A small protein that binds along an exposed β-strand has to satisfy backbone hydrogen-bonding groups while also accommodating the side chains around them. At the site studied here, on a LytTR family transcriptional regulator from Emticicia, those side chains were a mixture of charged, aromatic and aliphatic groups. All structures and binding outcomes described here came from computation, and none was measured.

Target sequence: MTTPLPNPVIFLNKRTMVYANEITLVEADVNYIKIHFEEKAPLMIAVTLKKIESLFEEHGFLRIHKKFLINLSYANSALLKNETINFPGNVSIKVSRRKRSTLRKNLKKQK

Starting sequence of the 73-residue minibinder: MLTFEERERFAREVLAEFGIEAEIEEDGPGGHLFLIRLPNGEQMLIDVEDLSEAETREHVRHFARIVLRERAQ

Modelled complex:
């Protein structure tokens, strides 16, 4: 049986949707988020991380910092150097010791 | 109700106060989506359906502050 993998859509508000598999990470800034994509420039929109966090977590994102949600599909142990995980586009996130342990545990689940 | 041209003017006035150049586009059915795109491709999308002039300016101001903060780093 061949079932196509879904390209899950996340609705940020009434009029704005994004494809979860295109997003590498989400960065929060007060009442705004900046969405980082693998293959296009970031998009900023007036929604809070609190409002959308659960939707993203249902699609394989993990909150590793007060202001960062990362897509585990784009994370791997090779990107985690010392205290920092590095994403394309020169995005570097310092990850606490506890969150590094959590991240590694979640990356093992993907296997 | 504000027109796209009026909103674009307000946005450009704010961006000029911060010395920011950007392209501004109307998007979506009925023109309720307002897109501000920087030369490097970074962009902000604002749903302007029920926004006043003051609210529109405030969103643009917030974007401008973030842009300048990132450039200083």
């Amino acid at each position: 049986m061949t079932t196509p993998l879904p390209n899950p859509v996340i609705f940020l508000n009434k009029r704005t949707m994004v494809y979860a598999n295109e997003i590498t990470l989400v960065e929060a800034d007060v009442n705004y988020i900046k969405i980082h994509f693998e293959e296009k420039a970031p998009l900023m929109i007036a929604v809070t991380l609190k409002k959308i966090e659960s939707l993203f977590e249902e699609h394989g994102f993990l909150r590793i910092h007060k202001k960062f949600l990362i897509n585990l599909s784009y994370a791997n142990s090779a990107l985690l150097k010392n205290e920092t995980i590095n994403f394309p586009g020169n995005v570097s996130i310092k990850v606490s010791r506890r969150k590094r342990s959590t991240l590694r545990k979640n990356l093992k689940k993907q296997k | 109700m504000l027109t796209f041209e009026e909103r674009e003017r307000f946005a450009r006035e704010v961006l000029a106060e911060f010395g920011i150049e950007a392209e501004i586009e109307e998007d979506g059915p009925g023109g309720h989506l307002f897109l501000i795109r920087l030369p490097n491709g970074e962009q902000m999308l604002i749903d302007v359906e029920d926004l006043s002039e003051a609210e529109t300016r405030e969103h643009v101001r917030h974007f401008a502050r973030i842009v300048l903060r990132e450039r200083a780093q």

In the starting model, the binder's third strand paired with the target backbone at Pro42 and Met44. Its second helix faced target Asp29, Tyr32 and Lys34, while residues from its strands and loops gathered around target Arg15. Each candidate carried edits to the binder and was compared with the incumbent, the best design up to that point.

The first candidate changed Glu42 to Leu and Gln43 to Arg. Glu42 had formed a salt bridge with target Lys34, while Gln43 paired with the target strand and lay against its Leu43. The edits were predicted to destabilize the complex. The leucine packed on target Pro42 and Met44, and the arginine added a hydrogen bond to the backbone of target Ala41. In this background, those gains may not have repaid the loss of contact with the lysine.

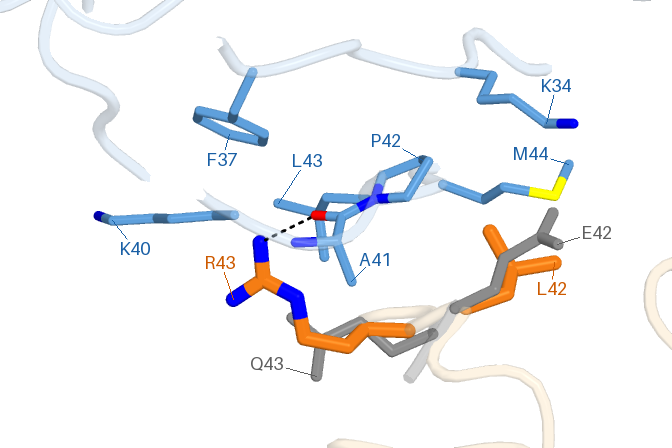
Gln43 to Arg and Glu42 to Leu near target Lys34 and Ala41 to Met44, with old side chains in gray, new ones in orange and target residues in blue. In every panel, a dashed line is a polar contact in that particular model; a bond that most other predictions lack is treated as absent in the text.

Next, Leu45 went to Glu and His59 to Phe. Leu45 had touched target Thr16 and bonded to the backbone of target Met44; His59 had packed on and hydrogen-bonded to target Tyr32. The prediction was strongly deleterious, and no reliable binding pose emerged. A charge among nonpolar neighbours or the missing hydrogen bond could have been responsible.

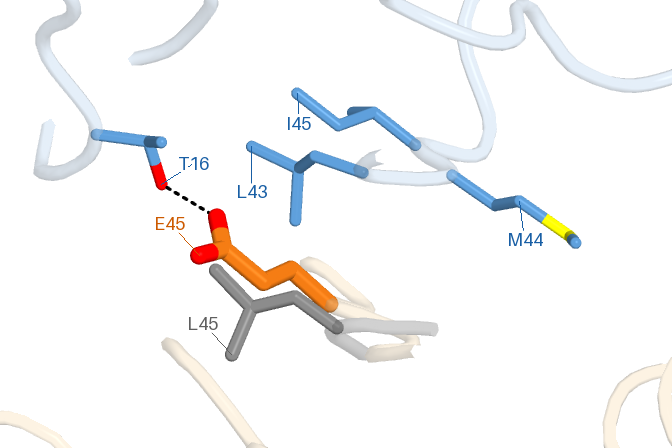
Leu45 to Glu beside target Thr16, Leu43, Met44 and Ile45.

Asp47 to Leu and Arg69 to Ala replaced the salt-bridge partners of target Arg15 and Asp29, respectively. This candidate was predicted to destabilize the complex greatly. The leucine only grazed target Asn13 and Thr16, the alanine found no lasting partner, and binder Leu33 left target Arg15. Charge pairing had apparently been surrendered for almost nothing.

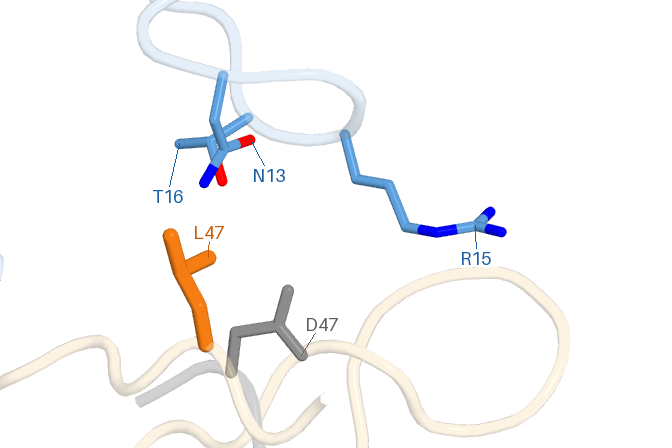
Asp47 to Leu near target Asn13, Arg15 and Thr16.

Glu42 to Arg and Arg69 to Lys altered the residues paired with target Lys34 and Asp29. Together they were predicted to be highly deleterious. Arg42 placed a positive charge near the target lysine, probably repelling it. Lys69 retained its charge but held no steady contact, perhaps because lysine is shorter than arginine.

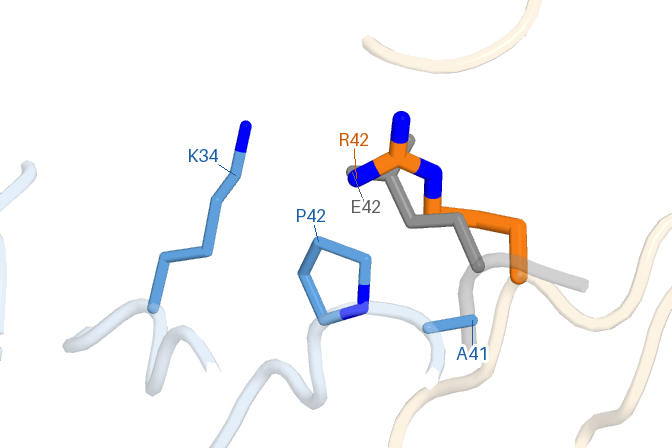
Glu42 to Arg near target Lys34, Ala41 and Pro42.

Another candidate changed Leu45, which lay on target Thr16, to Phe, and Glu70, paired with target Lys34, to Gln. The predicted effect was neutral, and the incumbent was retained. The binder shifted, with Phe45 resting on target Ala41 and Leu43 and Gln70 scarcely reaching the lysine. Binder Met44 exchanged target Tyr32 for Lys34, so new packing seemed to balance what was lost.

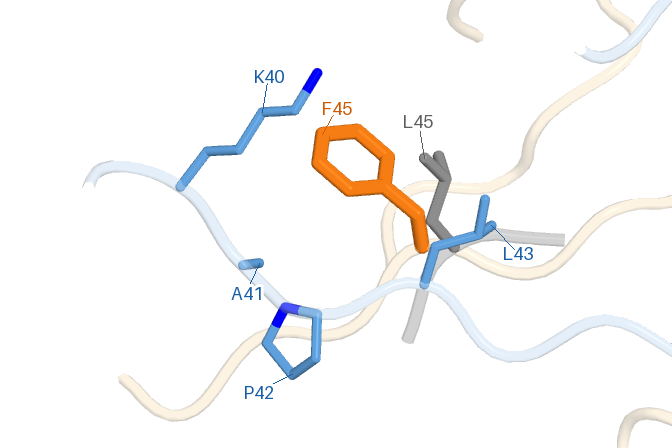
Leu45 to Phe near target Lys40 to Leu43, with the old binder overlaid on the new pose.

Gly41 to His, Glu42 to Asp and Met44 to Val were then combined. The glycine had brushed target Ala41 and Pro42, the glutamate had paired with target Lys34, and the methionine had packed on target Tyr32 and Met44. The model predicted a destabilized complex. In a shifted pose, His41 and Asp42 had no persistent partners, and Val44 met only target Pro42. The shorter side chains at 42 and 44 probably lacked the necessary reach.

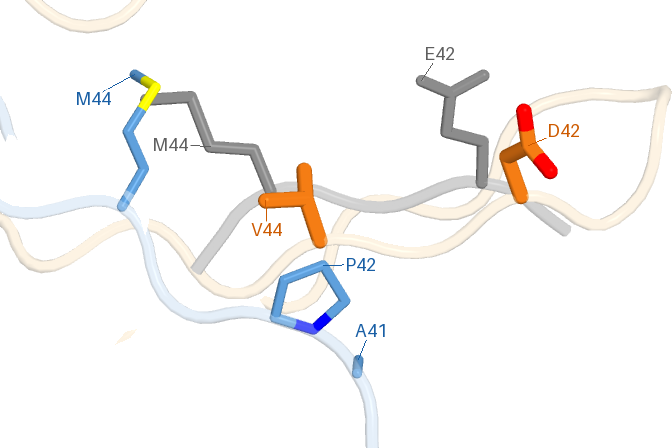
Met44 to Val and Glu42 to Asp near target Ala41, Pro42 and Met44, with the old binder overlaid on the new pose.

Phe18, which had no steady target contact, was changed to Tyr, and Gln43, on the paired strand, to Arg. These edits were predicted to stabilize the complex, and both entered the incumbent. Arg43 preserved the strand pairing and bonded to the backbone of target Ala41, while binder Glu42 gained packing on target Pro42. The arginine's extra bond was the likelier explanation, although an indirect effect of Tyr18, still away from the target, could not be excluded.

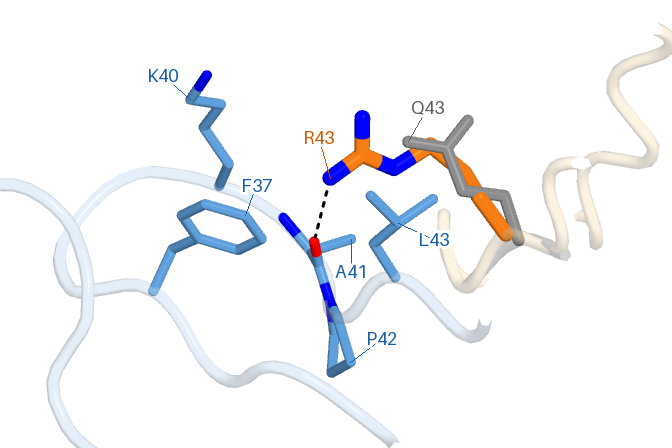
Gln43 to Arg among target Phe37 and Lys40 to Leu43.

Glu42 to Asp was next joined with His59 to Leu, affecting the contacts with target Lys34 and Pro42 and with target Tyr32, respectively. The result was predicted to be severely deleterious, with no dependable pose. Aspartate may have been too short, and leucine could not reproduce the histidine's hydrogen bond.

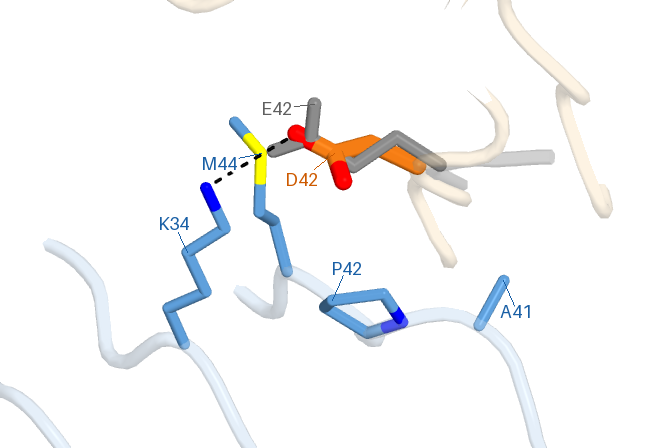
Glu42 to Asp near target Lys34, Ala41, Pro42 and Met44.

Glu42 to Ser and Glu70 to Asp shortened both acids that paired with target Lys34. A large destabilization was predicted. Asp70 kept its salt bridge, but Ser42 made only glancing contact with target Ala41 and Pro42. This pointed tentatively to position 42, where serine offered neither charge nor much surface for packing.

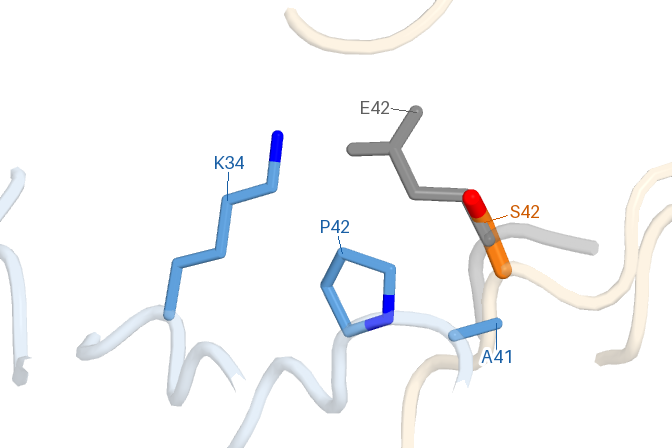
Glu42 to Ser near target Lys34, Ala41 and Pro42.

Arg43 to Leu and Asp47 to Ala replaced the residues bonded to the backbone of target Ala41 and the side chain of target Arg15. They were predicted to destabilize the complex markedly. Leu43 of the binder merely packed on that alanine, while Ala47 took up backbone pairing with target Met44. The strand appeared to have slipped without its polar anchors, and binder Glu42 lost target Lys34.

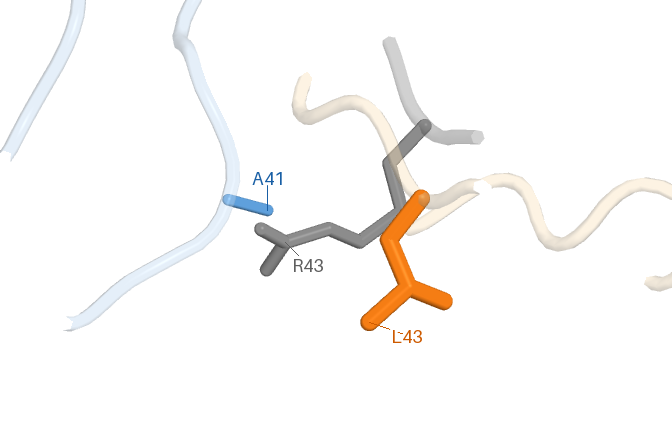
Arg43 to Leu beside target Ala41, with the old binder overlaid on the new pose.

The following candidate changed Leu33 to Asn, Leu45 to Tyr and Asp47 to Arg. Leu33 and Asp47 had engaged target Arg15, and Leu45 target Thr16. The set was predicted to be strongly deleterious. In a displaced pose, Asn33 hardly touched the target, Tyr45 lay on target Ala41 to Leu43, and Arg47 bonded to target Thr16 and the Arg15 backbone. Binder Asp50 now paired with Arg15, but this apparently did not make up for the disrupted arrangement.

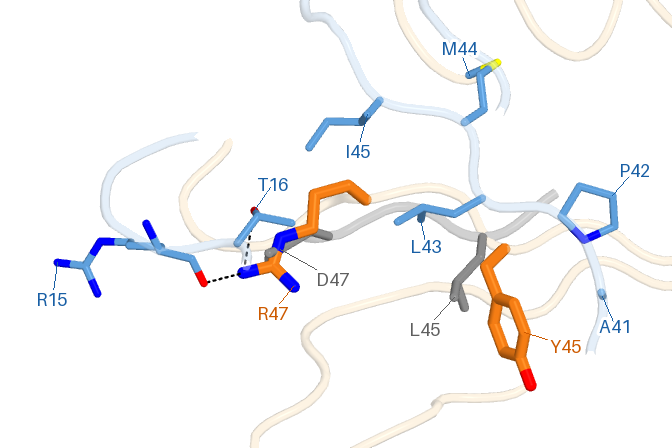
Leu45 to Tyr and Asp47 to Arg near target Arg15, Thr16 and Ala41 to Ile45, with the old binder overlaid on the new pose.

Arg43, bonded to target Ala41, was returned to Gln, and Glu49, which packed and formed a salt bridge with target Arg15, became Gln. The prediction was deleterious. Strand pairing survived, but the Ala41 bond disappeared and Gln49 only skimmed the arginine. Either loss could have accounted for the decline.

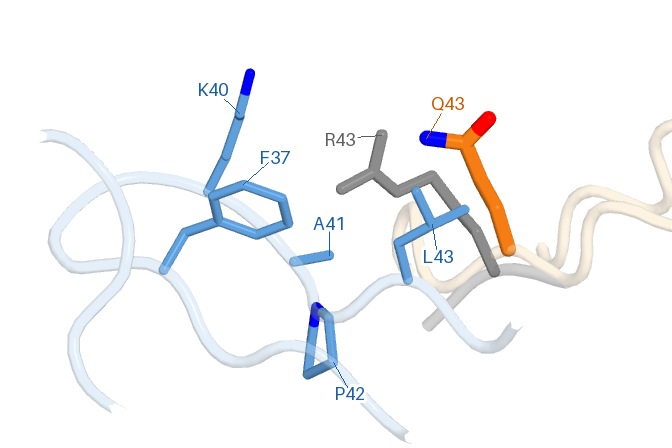
Arg43 to Gln among target Phe37 and Lys40 to Leu43.

Leu33 to His and Gly41 to Phe replaced a residue lying on target Arg15 and one that brushed target Ala41 and Pro42. These edits were predicted to destabilize the complex substantially. His33 left the arginine for faint contacts with target Thr16 and Leu43, and Phe41 gained no steady partner. Lost packing was a plausible cause, as was strain from replacing a flexible glycine.

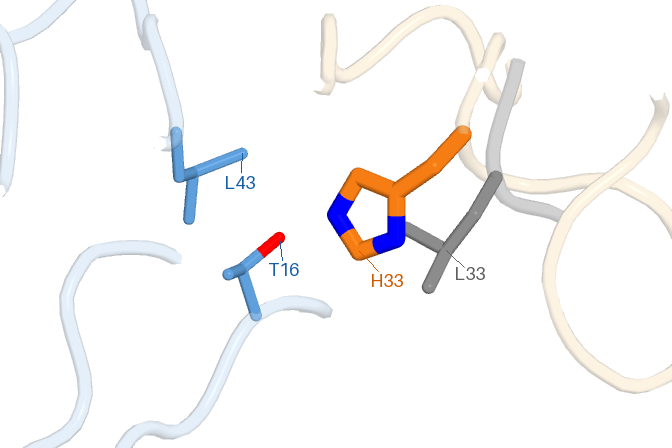
Leu33 to His near target Thr16 and Leu43, with the old binder overlaid on the new pose.

Glu6, which lacked a steady target contact, went to Gln, and His32, resting on target Arg15, went to Leu. The pair was predicted to be beneficial and was carried forward. Leu32 still packed on the arginine, binder Glu49 gained a salt bridge with target Lys14, and binder Leu45 met target Ile45. Leucine may have better suited the arginine's aliphatic stem, though its effect was not separated from that of Gln6, which remained outside the interface.

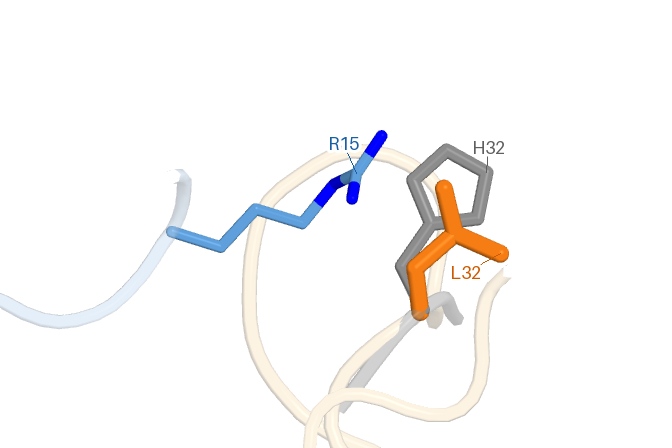
His32 to Leu against target Arg15.

Leu32 to Phe, Leu45 to Met and Asp47 to Ile followed. Leu32 and Asp47 had contacted target Arg15, while Leu45 packed on target Ile45. The predicted destabilization was large. The pose moved, Phe32 lost the target, Met45 spread over target Phe37 and Lys40 to Leu43, and Ile47 settled on target Thr16 and Leu43. This packing seemingly could not replace the lost Arg15 contacts and the bond from binder Arg43 to target Ala41.

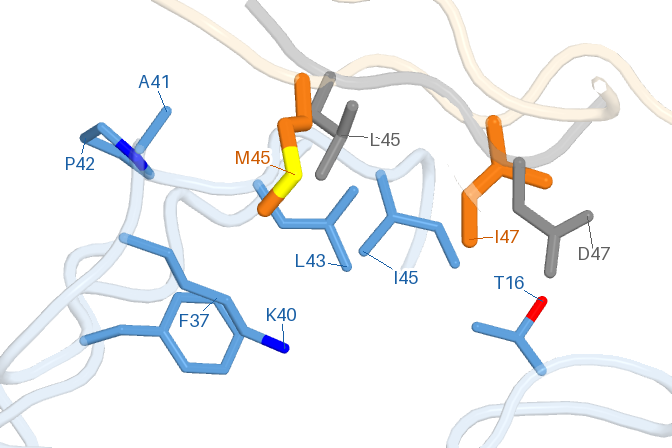
Leu45 to Met and Asp47 to Ile near target Thr16, Phe37, Lys40 to Leu43 and Ile45, with the old binder overlaid on the new pose.

Leu32 to Phe was also paired with Ile66 to Thr; the leucine had touched target Arg15, and the isoleucine target Asp29 and Met44. This combination was predicted to be neutral and was not adopted. Phe32 stayed on the arginine and Thr66 on the methionine. Binder His62 gained a hydrogen bond to target Asp29 and packing on target Met44, perhaps compensating for the smaller threonine.

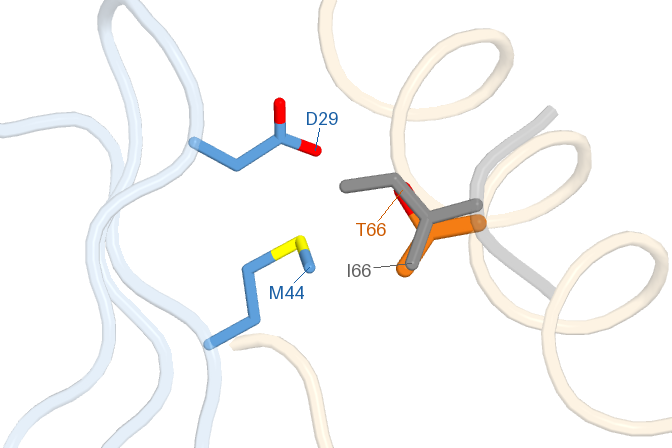
Ile66 to Thr near target Asp29 and Met44.

Arg43 to Val and Glu70 to Met replaced the partners of target Ala41 and Lys34. The candidate was predicted to be highly deleterious, and no trustworthy pose was obtained. Neither new side chain could supply the former polar interaction, which offered a possible explanation.

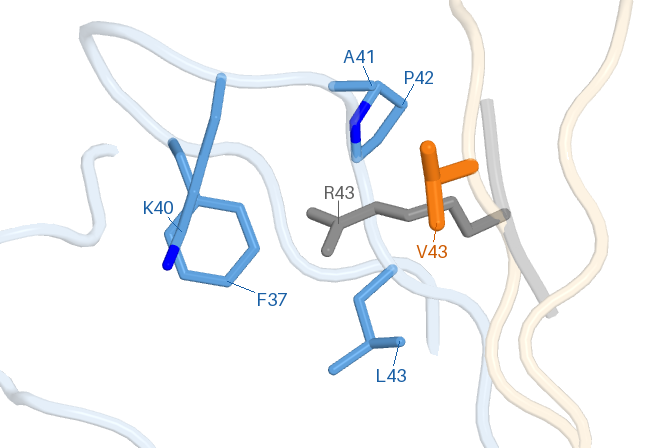
Arg43 to Val among target Phe37 and Lys40 to Leu43.

Leu2 to Pro and Leu38 to Val, both at positions without steady target contact, accompanied Glu42 to Leu, at the residue engaging target Lys34 and Pro42. The three edits were predicted to stabilize the complex and were kept. Leu42 packed on target Lys34, Pro42 and Met44, while binder Glu70 still paired with the lysine. The same leucine had missed Lys34 in the first candidate, so its value probably depended on context. Pro2 and Val38 made no steady contacts, leaving their contribution unexplained.

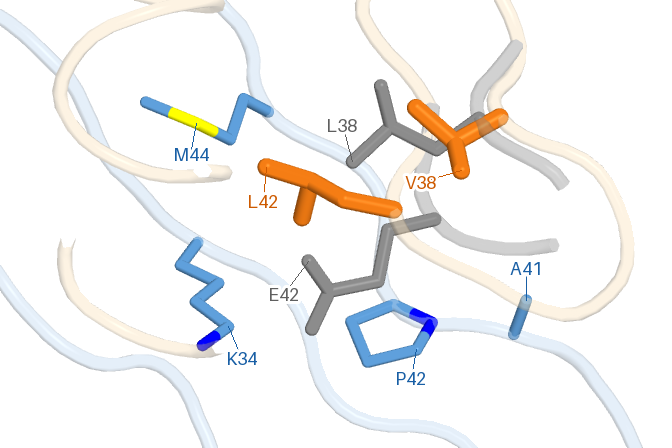
Glu42 to Leu and Leu38 to Val, shown with target Lys34, Ala41, Pro42 and Met44.

That candidate was the best overall, with a confidently modelled interface and a far more favorable prediction than the start. It carried Pro2, Gln6, Tyr18, Leu32, Val38, Leu42 and Arg43.

Final sequence: MPTFEQRERFAREVLAEYGIEAEIEEDGPGGLLFLIRVPNGLRMLIDVEDLSEAETREHVRHFARIVLRERAQ

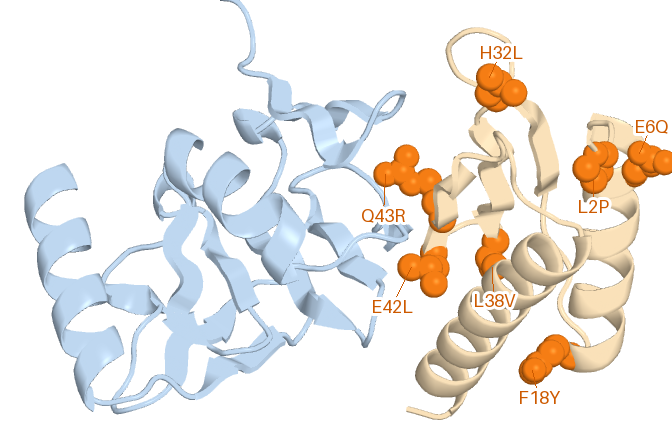
The final complex, with the target in pale blue, the binder in pale orange and the side chains that differ from the start as orange spheres.

Because edits always came in groups, the preferences at individual positions remained inferences. The predictions favored a binder strand paired with target Pro42 and Met44, carrying Arg43 to reach the target Ala41 backbone, Met44 to cover target Tyr32 and Met44, and Leu45 to meet target Ile45. Binder position 42 suited glutamate or, in the final background, leucine, but not short or positive side chains. Around target Arg15, the predictions favored nonpolar packing from binder positions 32 and 33 together with the acids Asp47 and Glu49. On the binder's helix, they favored His59 and His62 against target Tyr32, Arg69 opposite target Asp29 and Glu70 opposite target Lys34, while position 66 tolerated isoleucine or threonine on target Met44. The changes to avoid were those recurring among the poorest predictions: removing the charge at 47, replacing Arg43 with an aliphatic residue, making position 33 polar, and substituting His59 or Arg69. Phenylalanine, tyrosine or methionine at 45 always accompanied a shifted pose and never a predicted gain.